A binder for this site must cover exposed hydrocarbon while satisfying the charged groups around it, since burying an unpaired charge is costly. The target is an MPN domain-containing protein from Chloroflexota, and the binder is a 76-residue minibinder with two helices.

Target sequence: MLQIERRFVDEMIAHSREAMPDECCGILAGAAGAVNKVYRMTNVEASPFRFSMDPLEIMNVDQEAGELGWELTVIYHSHTHSEAYPSDTDVRIAGGTNELWPDVRYILVSLMDPHNPSVRLFTIEQGNISEEPLQVV

Starting binder: RRRRRRRRRRRFSEEDLEILKEFSIAFREIVDELKEIEEEEGGDEEAREEIEELIDESYALFLAIYFKMRKELRRQ

Structure prediction before any mutation:
């Protein structure tokens, strides 16, 4: 389970809408199980079907979060034409990522229905997708 | 008497930041090269898909190693 303030969910949705037709991506940072900030990141793929983030942008955000006493805990991205659920590609990337960074979790924002966005939280371990509750506070 | 005084989050030293930066630049360069190769493949869809998988794997590997290095640098 992850507790997250509504304003951060709203920000991820707004980011997803603003990036259309491309997928958006970003990182959540926080401490003690809380989310304290949404970092909107550049999708360097600039694609409606793929995303990745720039290594230097990630490093800069990680340094800023660390100075504030936070860890990076969630990677989010949007799906422009599919449900808020990890794709086969998402699972392969998570498999590689989690080899040495096992604690990161994944939020998907779907704009498949642009009037009713969906936001869902997952862990991906050894190719196994588990949905976790996202408690909006 | 205190063998460990690890009660606060440790800031990275200037040398630590340089290590992380050099690593990040190296991965950005790898991905940029793969994207150039992908563009050179033009209409060869199978070749483009293979390169996209390499880009995905490079991205995942960067994340994994970066955060492992970061964790290890904090423990020194």
């Amino acid at each position: 389970m992850l507790q997250i303030e509504r304003r951060f969910v709203d920000e991820m949705i707004a980011h997803s809408r603003e990036a259309m037709p491309d997928e958006c991506c970003g990182i959540l940072a926080g401490a003690a199980g809380a989310v304290n900030k949404v970092y909107r990141m550049t999708n360097v793929e600039a694609s409606p079907f793929r995303f990745s983030m720039d290594p230097l942008e990630i490093m800069n955000v990680d340094q800023e979060a660390g100075e504030l006493g936070w860890e990076l805990t969630v990677i989010y991205h949007s799906h422009t034409h599919s449900e808020a659920y990890p794709s086969d590609t998402d699972v392969r990337i998570a498999g590689g990522t989690n080899e040495l960074w096992p604690d990161v979790r994944y939020i998907l924002v779907s704009l498949m229905d642009p009037h009713n966005p969906s936001v869902r939280l997952f862990t991906i371990e050894q190719g196994n997708i588990s949905e976790e509750p996202l408690q909006v506070v | 008497r205190r063998r460990r005084r690890r009660r606060r989050r440790r800031r990275f030293s200037e040398e630590d930041l340089e290590i992380l930066k050099e690593f990040s630049i190296a991965f950005r360069e790898i991905v940029d090269e793969l994207k150039e190769i992908e563009e050179e493949e033009g209409g060869d869809e199978e070749a483009r898909e293979e390169i996209e998988e390499l880009i995905d794997e490079s991205y995942a590997l960067f994340l994994a190693i970066y955060f492992k290095m970061r964790k290890e640098l904090r423990r020194q």

The target offers nonpolar P55, L56, I58, M59, I93 and L100, bordered by acidic E45, D54 and D62 and basic R50 and R92. Every verdict on binding comes from a predicted interface, and the structures too are computed rather than measured. Each step mutates the working design, the best so far, and is compared with it.

## Step 1

How does the S24→E, I25→M, F67→M, R70→Q variant fare in the prediction? Far worse. On helix 2, binder M67 loses phenylalanine's contacts with target I58 and L72, and neutral Q70 cannot keep the salt bridges to target D62 and E71. On helix 1, E24 loses target P55 and M25 loses target L56. The pose shifts, and no single mutation can be blamed.

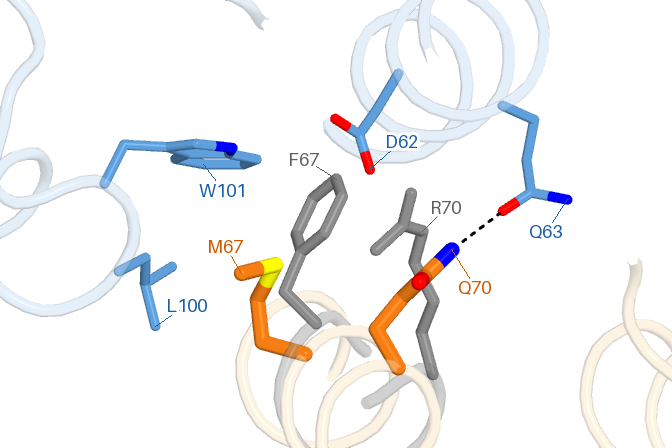
F67→M and R70→Q near target D62, Q63, L100 and W101, with old side chains gray, new ones orange and target residues blue. Dashes in these pictures mark polar contacts in a single prediction; the text follows the consensus of the predictions, so the two can differ.

## Step 2

Do I55→P and F62→Q leave predicted binding intact? No, they impair it severely, and no reliable pose emerges. Binder I55 only grazes the target, but proline probably disrupts helix 2. Glutamine replaces a ring resting on target P55 and I58 with a polar amide.

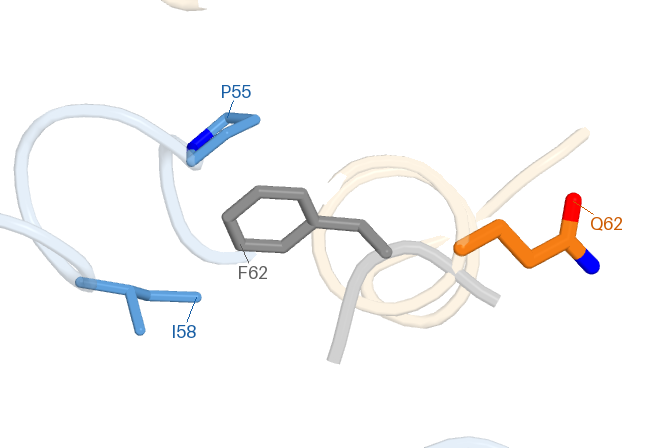
F62→Q beside target P55 and I58.

## Step 3

Do S24→Q and Y59→W improve predicted affinity? No, it drops sharply, and the binder cannot be placed with confidence. Binder S24 sits against target P55 and L56, and Y59 against target S52, M53 and I93. Both replacements are larger, so crowding is plausible.

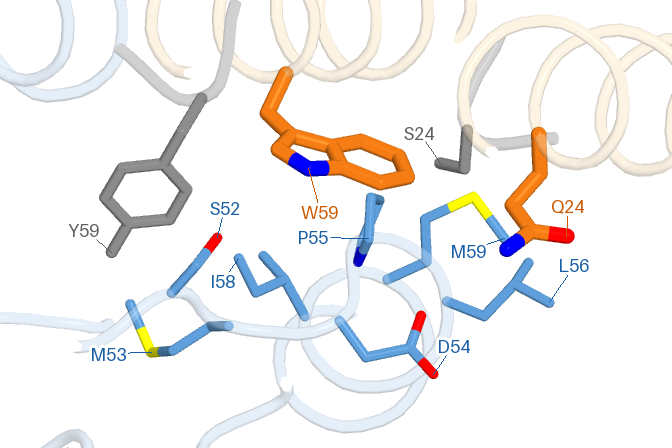
Y59→W and S24→Q along target S52 to L56, I58 and M59.

## Step 4

Up, down or flat: where do S24→Q, K35→L, E52→K and R70→N send predicted binding? Far down. Binder L35 loses the hydrogen bond to target V44's backbone and the salt bridge to target E45. Binder K52 leaves the like-charged target R50, and N70 keeps only a hydrogen bond to target D62. As the pose shifts, binder Q24 trades target P55 for M59.

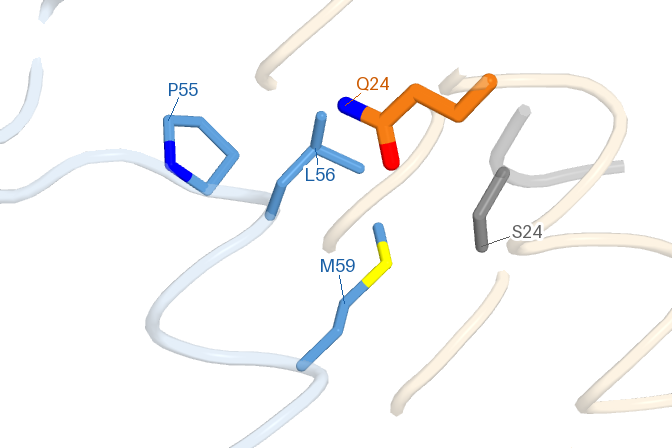
S24→Q with target P55, L56 and M59, the old binder overlaid on the new pose.

## Step 5

How is the R11→K, F62→W, L63→I, A64→T variant predicted to compare? It fares much worse. Binder K11 gains a salt bridge to target E67, and W62 additionally reaches target M59. However, binder I63 loses target W101 and T64 loses target T97. Both are β-branched residues, which suit helices poorly and may offset the gains.

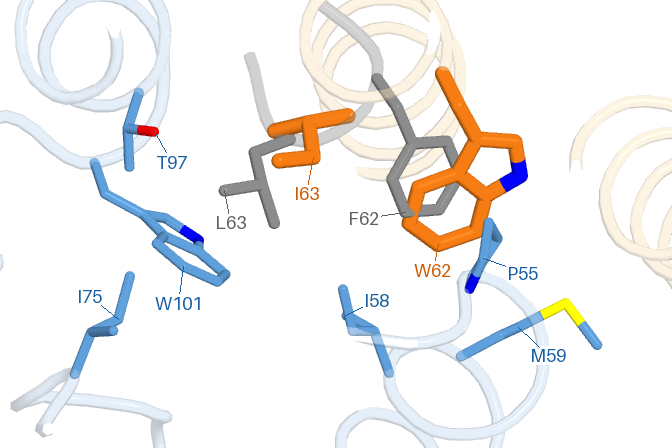
L63→I and F62→W among target P55, I58, M59, T97 and W101.

## Step 6

Does modelled binding survive L20→Y, A60→S, F62→I and R70→L? No, it falls steeply, leaving no dependable pose. Binder position 20 grows bulkier near target M59, and position 60 turns polar against target I93 and G96. The binder also gives up its F62 ring and R70 charge, so the causes cannot be separated.

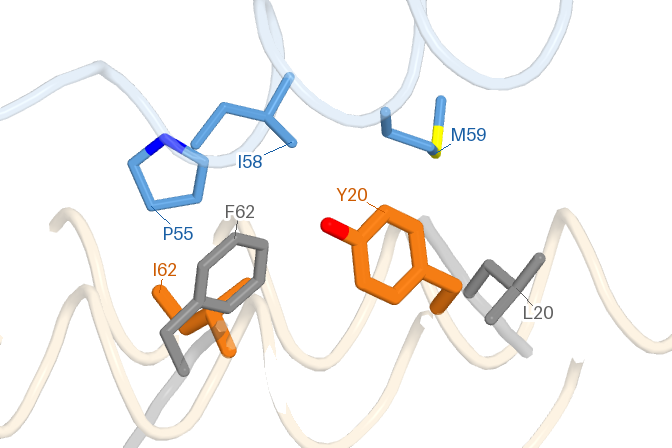
L20→Y and F62→I overlaid on the earlier pose, near target P55, I58 and M59.

## Step 7

Is affinity expected to rise with R9→G and R28→Y? No, it drops a long way. Binder position 9 has no lasting contact before or after. On helix 1, R28 pairs with target D54 and touches target P55 and L56, whereas Y28 keeps only L56. The pose shifts, perhaps because nothing replaces that polar link.

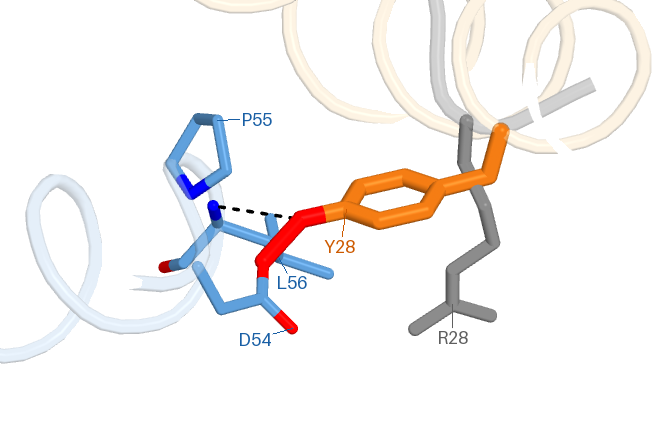
R28→Y near target D54, P55 and L56, the old binder overlaid on the new pose.

## Step 8

Do R5→S and F67→S move predicted binding up, down or not at all? Up, and this becomes the working design. Binder position 5 stays clear of the target. Binder F67 lies against target I58, L72 and W101, while S67 merely brushes target E99 and L100.

Removing the ring may let the helices settle differently, though F67→S is not tested alone. In the shifted pose, binder F12 and L17 meet target M59, S24 hydrogen-bonds to target D54, and D56 pairs with target R50 and R92.

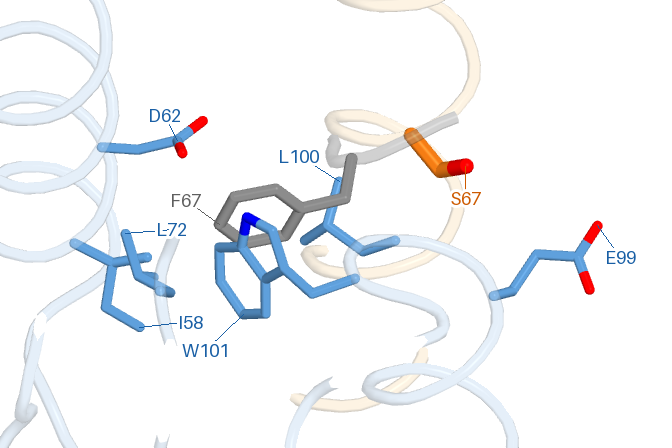
F67→S among target I58, L72, E99, L100 and W101.

## Step 9

How does the S24→A, F27→H variant fare in the model? About equally, so it is not kept. Binder A24 loses the hydrogen bond to target D54 but touches target P55 as well as L56. Binder H27 exchanges contact with target V44 and P55 for a hydrogen bond to target S52. The trades apparently balance.

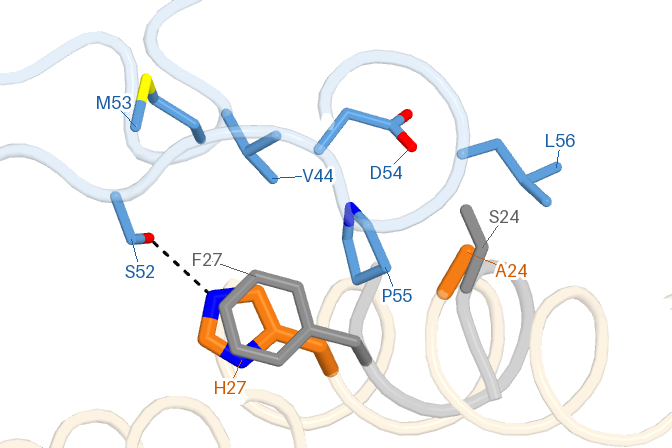
F27→H and S24→A near target V44, S52, D54, P55 and L56.

## Step 10

Do R4→Q and E57→D preserve predicted binding? Yes, it is essentially untouched. Neither binder position, in the N-terminal loop or on helix 2, holds a contact with the target before or after. The working design stands.

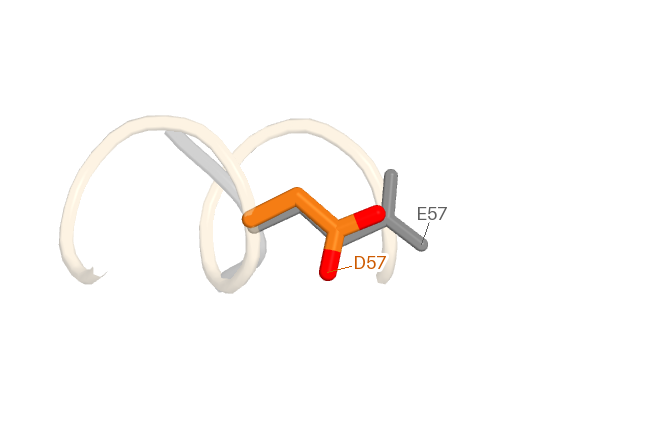
E57→D, with no target residue close enough to draw.

## Step 11

Does computed affinity improve with V31→H, K35→Q, E52→Y and R70→W? No, it drops. Binder H31 adds a hydrogen bond to target S52, and Y52 stays against target R50. But binder Q35 lets go of target V44 and E45, and W70 exchanges arginine's salt bridge to target D62 for a hydrogen bond and loses target L100. Removing two positive charges beside acidic residues may outweigh the gain.

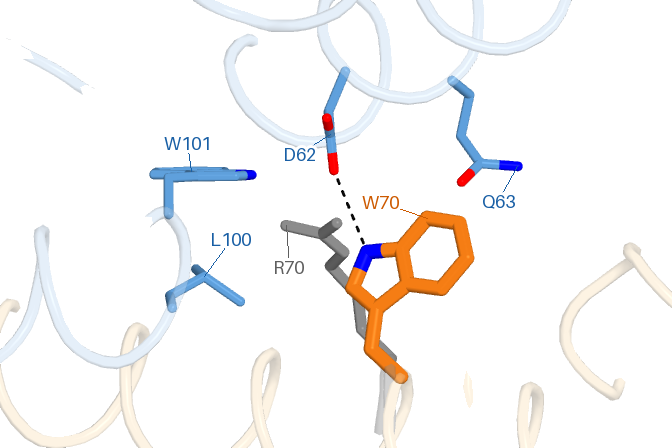
R70→W near target D62, Q63, L100 and W101.

## Step 12

Up, down or flat: what is predicted for E52→D, Y59→W, Y66→H and R70→S? Far down, with no trustworthy pose. In the working design, binder Y66 touches target M59 and L100 and joins R70 in holding target D62. Shorter side chains probably cannot span that gap. Binder position 52 also shortens beside target R50, while 59 grows against target I58 and I93.

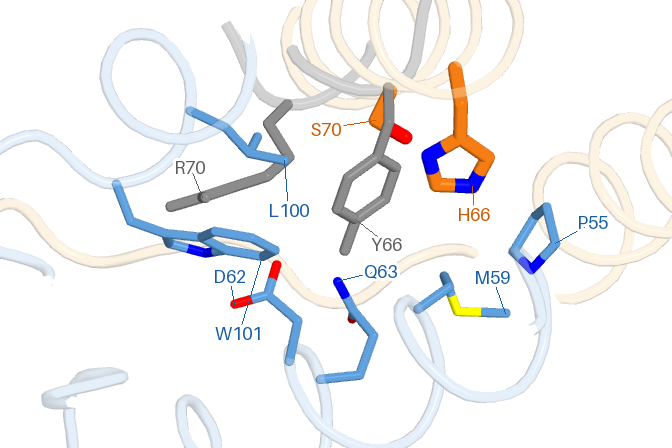
Y66→H and R70→S overlaid on the earlier pose, near target M59, D62 and L100.

## Step 13

How does the R9→N, F12→Y, K35→S, F62→M variant compare computationally? It fares far worse. Binder Y12 keeps phenylalanine's contacts with target M59 and Q63, but N9 loses the hydrogen bond to target G66's backbone. Binder S35 no longer reaches target V44 or E45, and M62 keeps target P55 but loses I58. Flexible methionine may fill this spot less well than a flat ring.

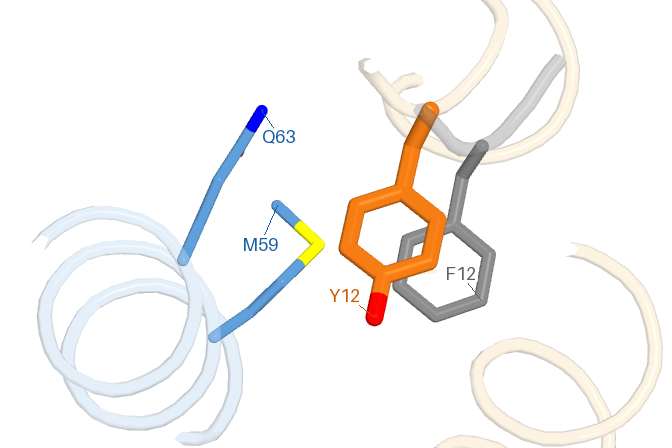
F12→Y beside target M59 and Q63.

## Step 14

Do R9→N, F27→L, V31→N and I55→Y leave modelled binding intact? Yes, it is about the same, and the working design stays. Binder N9 again loses target G66, and L27 touches only target P55. In apparent compensation, binder N31 hydrogen-bonds to the backbone of target V44 and E45, and Y55 to target S52. This loop seems to accept polar partners, and R9→N alone is unlikely to explain step 13.

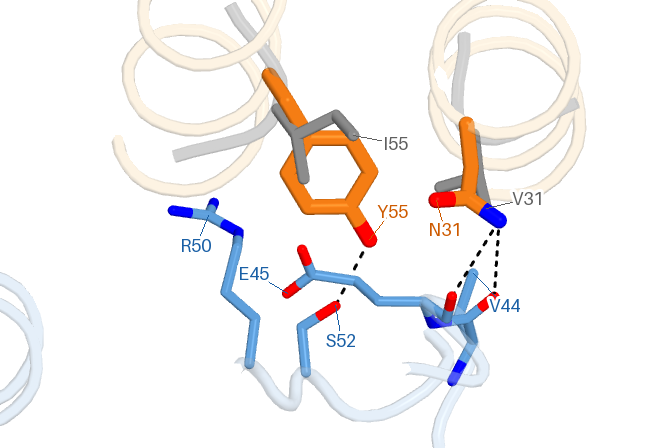
I55→Y and V31→N near target V44, E45, R50 and S52.

## Step 15

Do R28→E, E52→W, Y59→W and R70→Y raise expected affinity? No, it plunges, and the pose is uncertain. Binder E28 would bring an acid toward target D54, and Y70 cannot form a salt bridge with target D62. The tryptophans add bulk by target R50, I58 and I93. Y59→W again accompanies a lost pose, though never on its own.

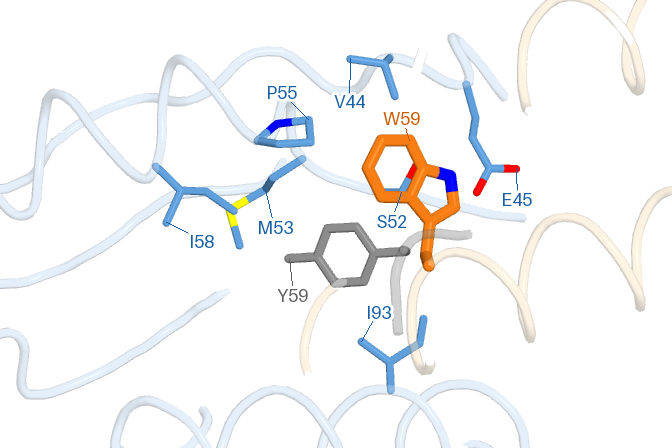
Y59→W among target S52, M53, P55, I58 and I93.

## Step 16

Is predicted binding up, down or flat with F12→L, S24→A, R28→Y and E39→A? Flat, so nothing is carried forward. Binder L12 keeps target M59 but loses Q63, A24 loses its bond to target D54, and position 39 stays out of contact. Unlike in step 7, binder Y28 hydrogen-bonds to target D54 and lies against target V44 and P55. The same mutation seems to depend on pose and neighbors.

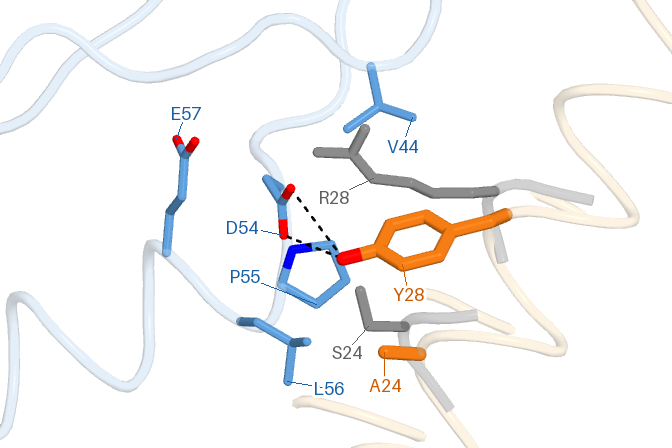
R28→Y and S24→A near target V44, D54, P55 and L56.

## Step 17

How is the Y59→W, F62→W, Y66→E, S67→I variant predicted to fare? Far worse, without a convincing pose. Two binder rings enlarge beside target I58, and bulk returns to position 67. Binder E66 also puts a negative charge where tyrosine bonds to target D62. Crowding and repulsion are both plausible.

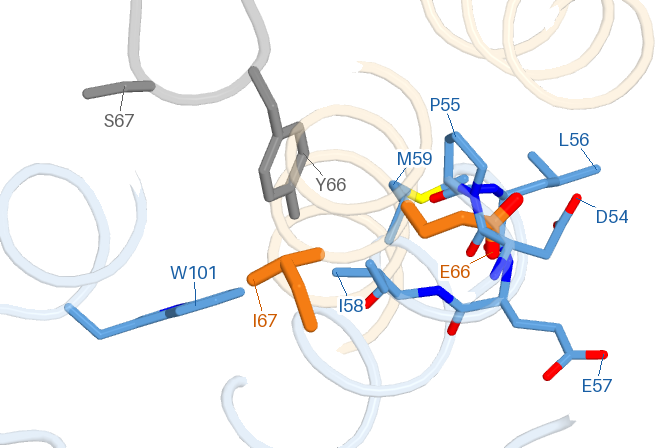
Y66→E and S67→I overlaid on the earlier pose, near target P55, I58, M59 and W101.

## Step 18

Does computed binding hold with Y66→T and R70→E? No, it weakens. Binder T66 still touches target M59 and L100 but loses the hydrogen bond to target D62. Binder E70 loses both the salt bridge to that aspartate and the bond to target L100's backbone. Depriving D62 of both partners is the likely cost.

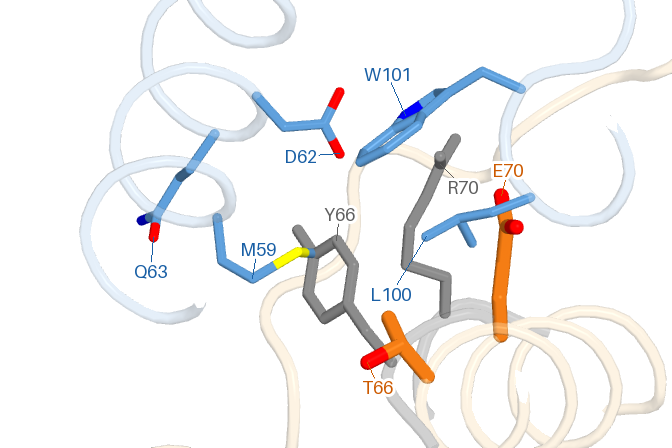
Y66→T and R70→E near target M59, D62 and L100.

## Step 19

Do R8→A, F27→H, D56→T and R74→D improve predicted affinity? Yes, and all four enter the working design. Binder T56 replaces salt bridges to target R50 and R92 with a hydrogen bond to R50 and close contact with R92 and I93. Threonine's hydroxyl and methyl may suit this mixed surface. Binder H27 again bonds to target S52, positions 8 and 74 make no lasting contact, and R9 gains a salt bridge to target D62. No mutation can take sole credit.

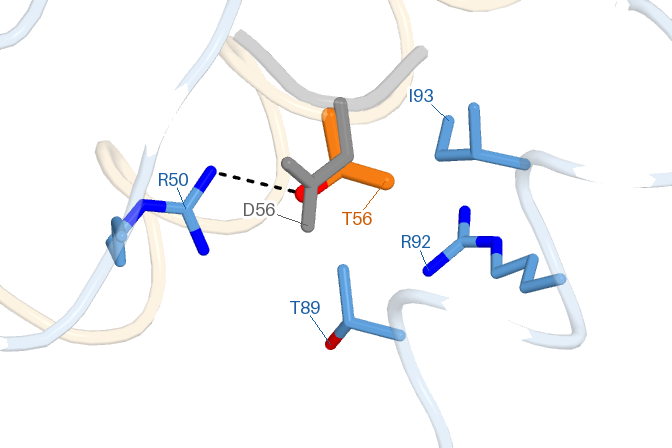
D56→T among target R50, T89, R92 and I93.

## What the target wants

The best design overall comes from step 19 and carries R5→S, R8→A, F27→H, D56→T, F67→S and R74→D. It is predicted to bind far better than the start, with a confidently modelled interface.

Final binder: RRRRSRRARRRFSEEDLEILKEFSIAHREIVDELKEIEEEEGGDEEAREEIEELITESYALFLAIYSKMRKELDRQ

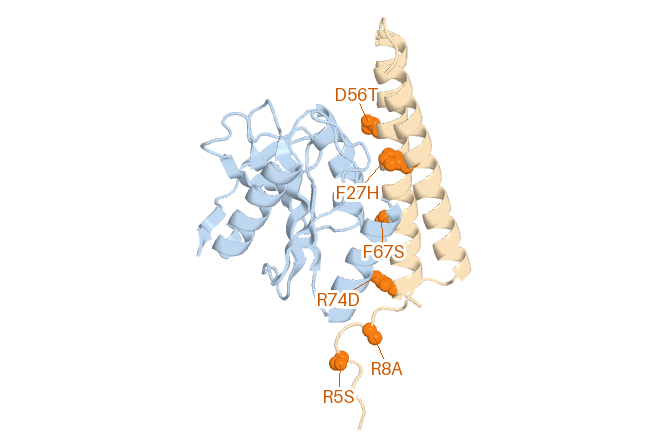
The final complex, with the target pale blue, the binder pale orange and side chains that differ from the start as orange spheres.

The predictions favor an aromatic center on helix 2: binder Y59 against target M53, I58 and I93, F62 against target P55 and I58, and Y66 across target M59 and L100. Binder F12, L17 and L20 add nonpolar cover for target M59.

Around this center, they favor donors for the target's acids and exposed backbone. Binder Y66 and R70 hold target D62, and K35 reaches the backbone of target E45 and A46. Binder position 28 suits arginine, or in one setting tyrosine, bonded to target D54. Small side chains are favored at binder positions 24 and 67, and threonine fits at 56, while 27, 31 and 55 tolerate some polar substitutions.

The predictions disfavor tryptophan at binder position 59, acids facing target D54 or D62, proline within helix 2, and replacing binder K35, F62, Y66 or R70. Each of these is tested only alongside other mutations, so they are patterns rather than isolated effects.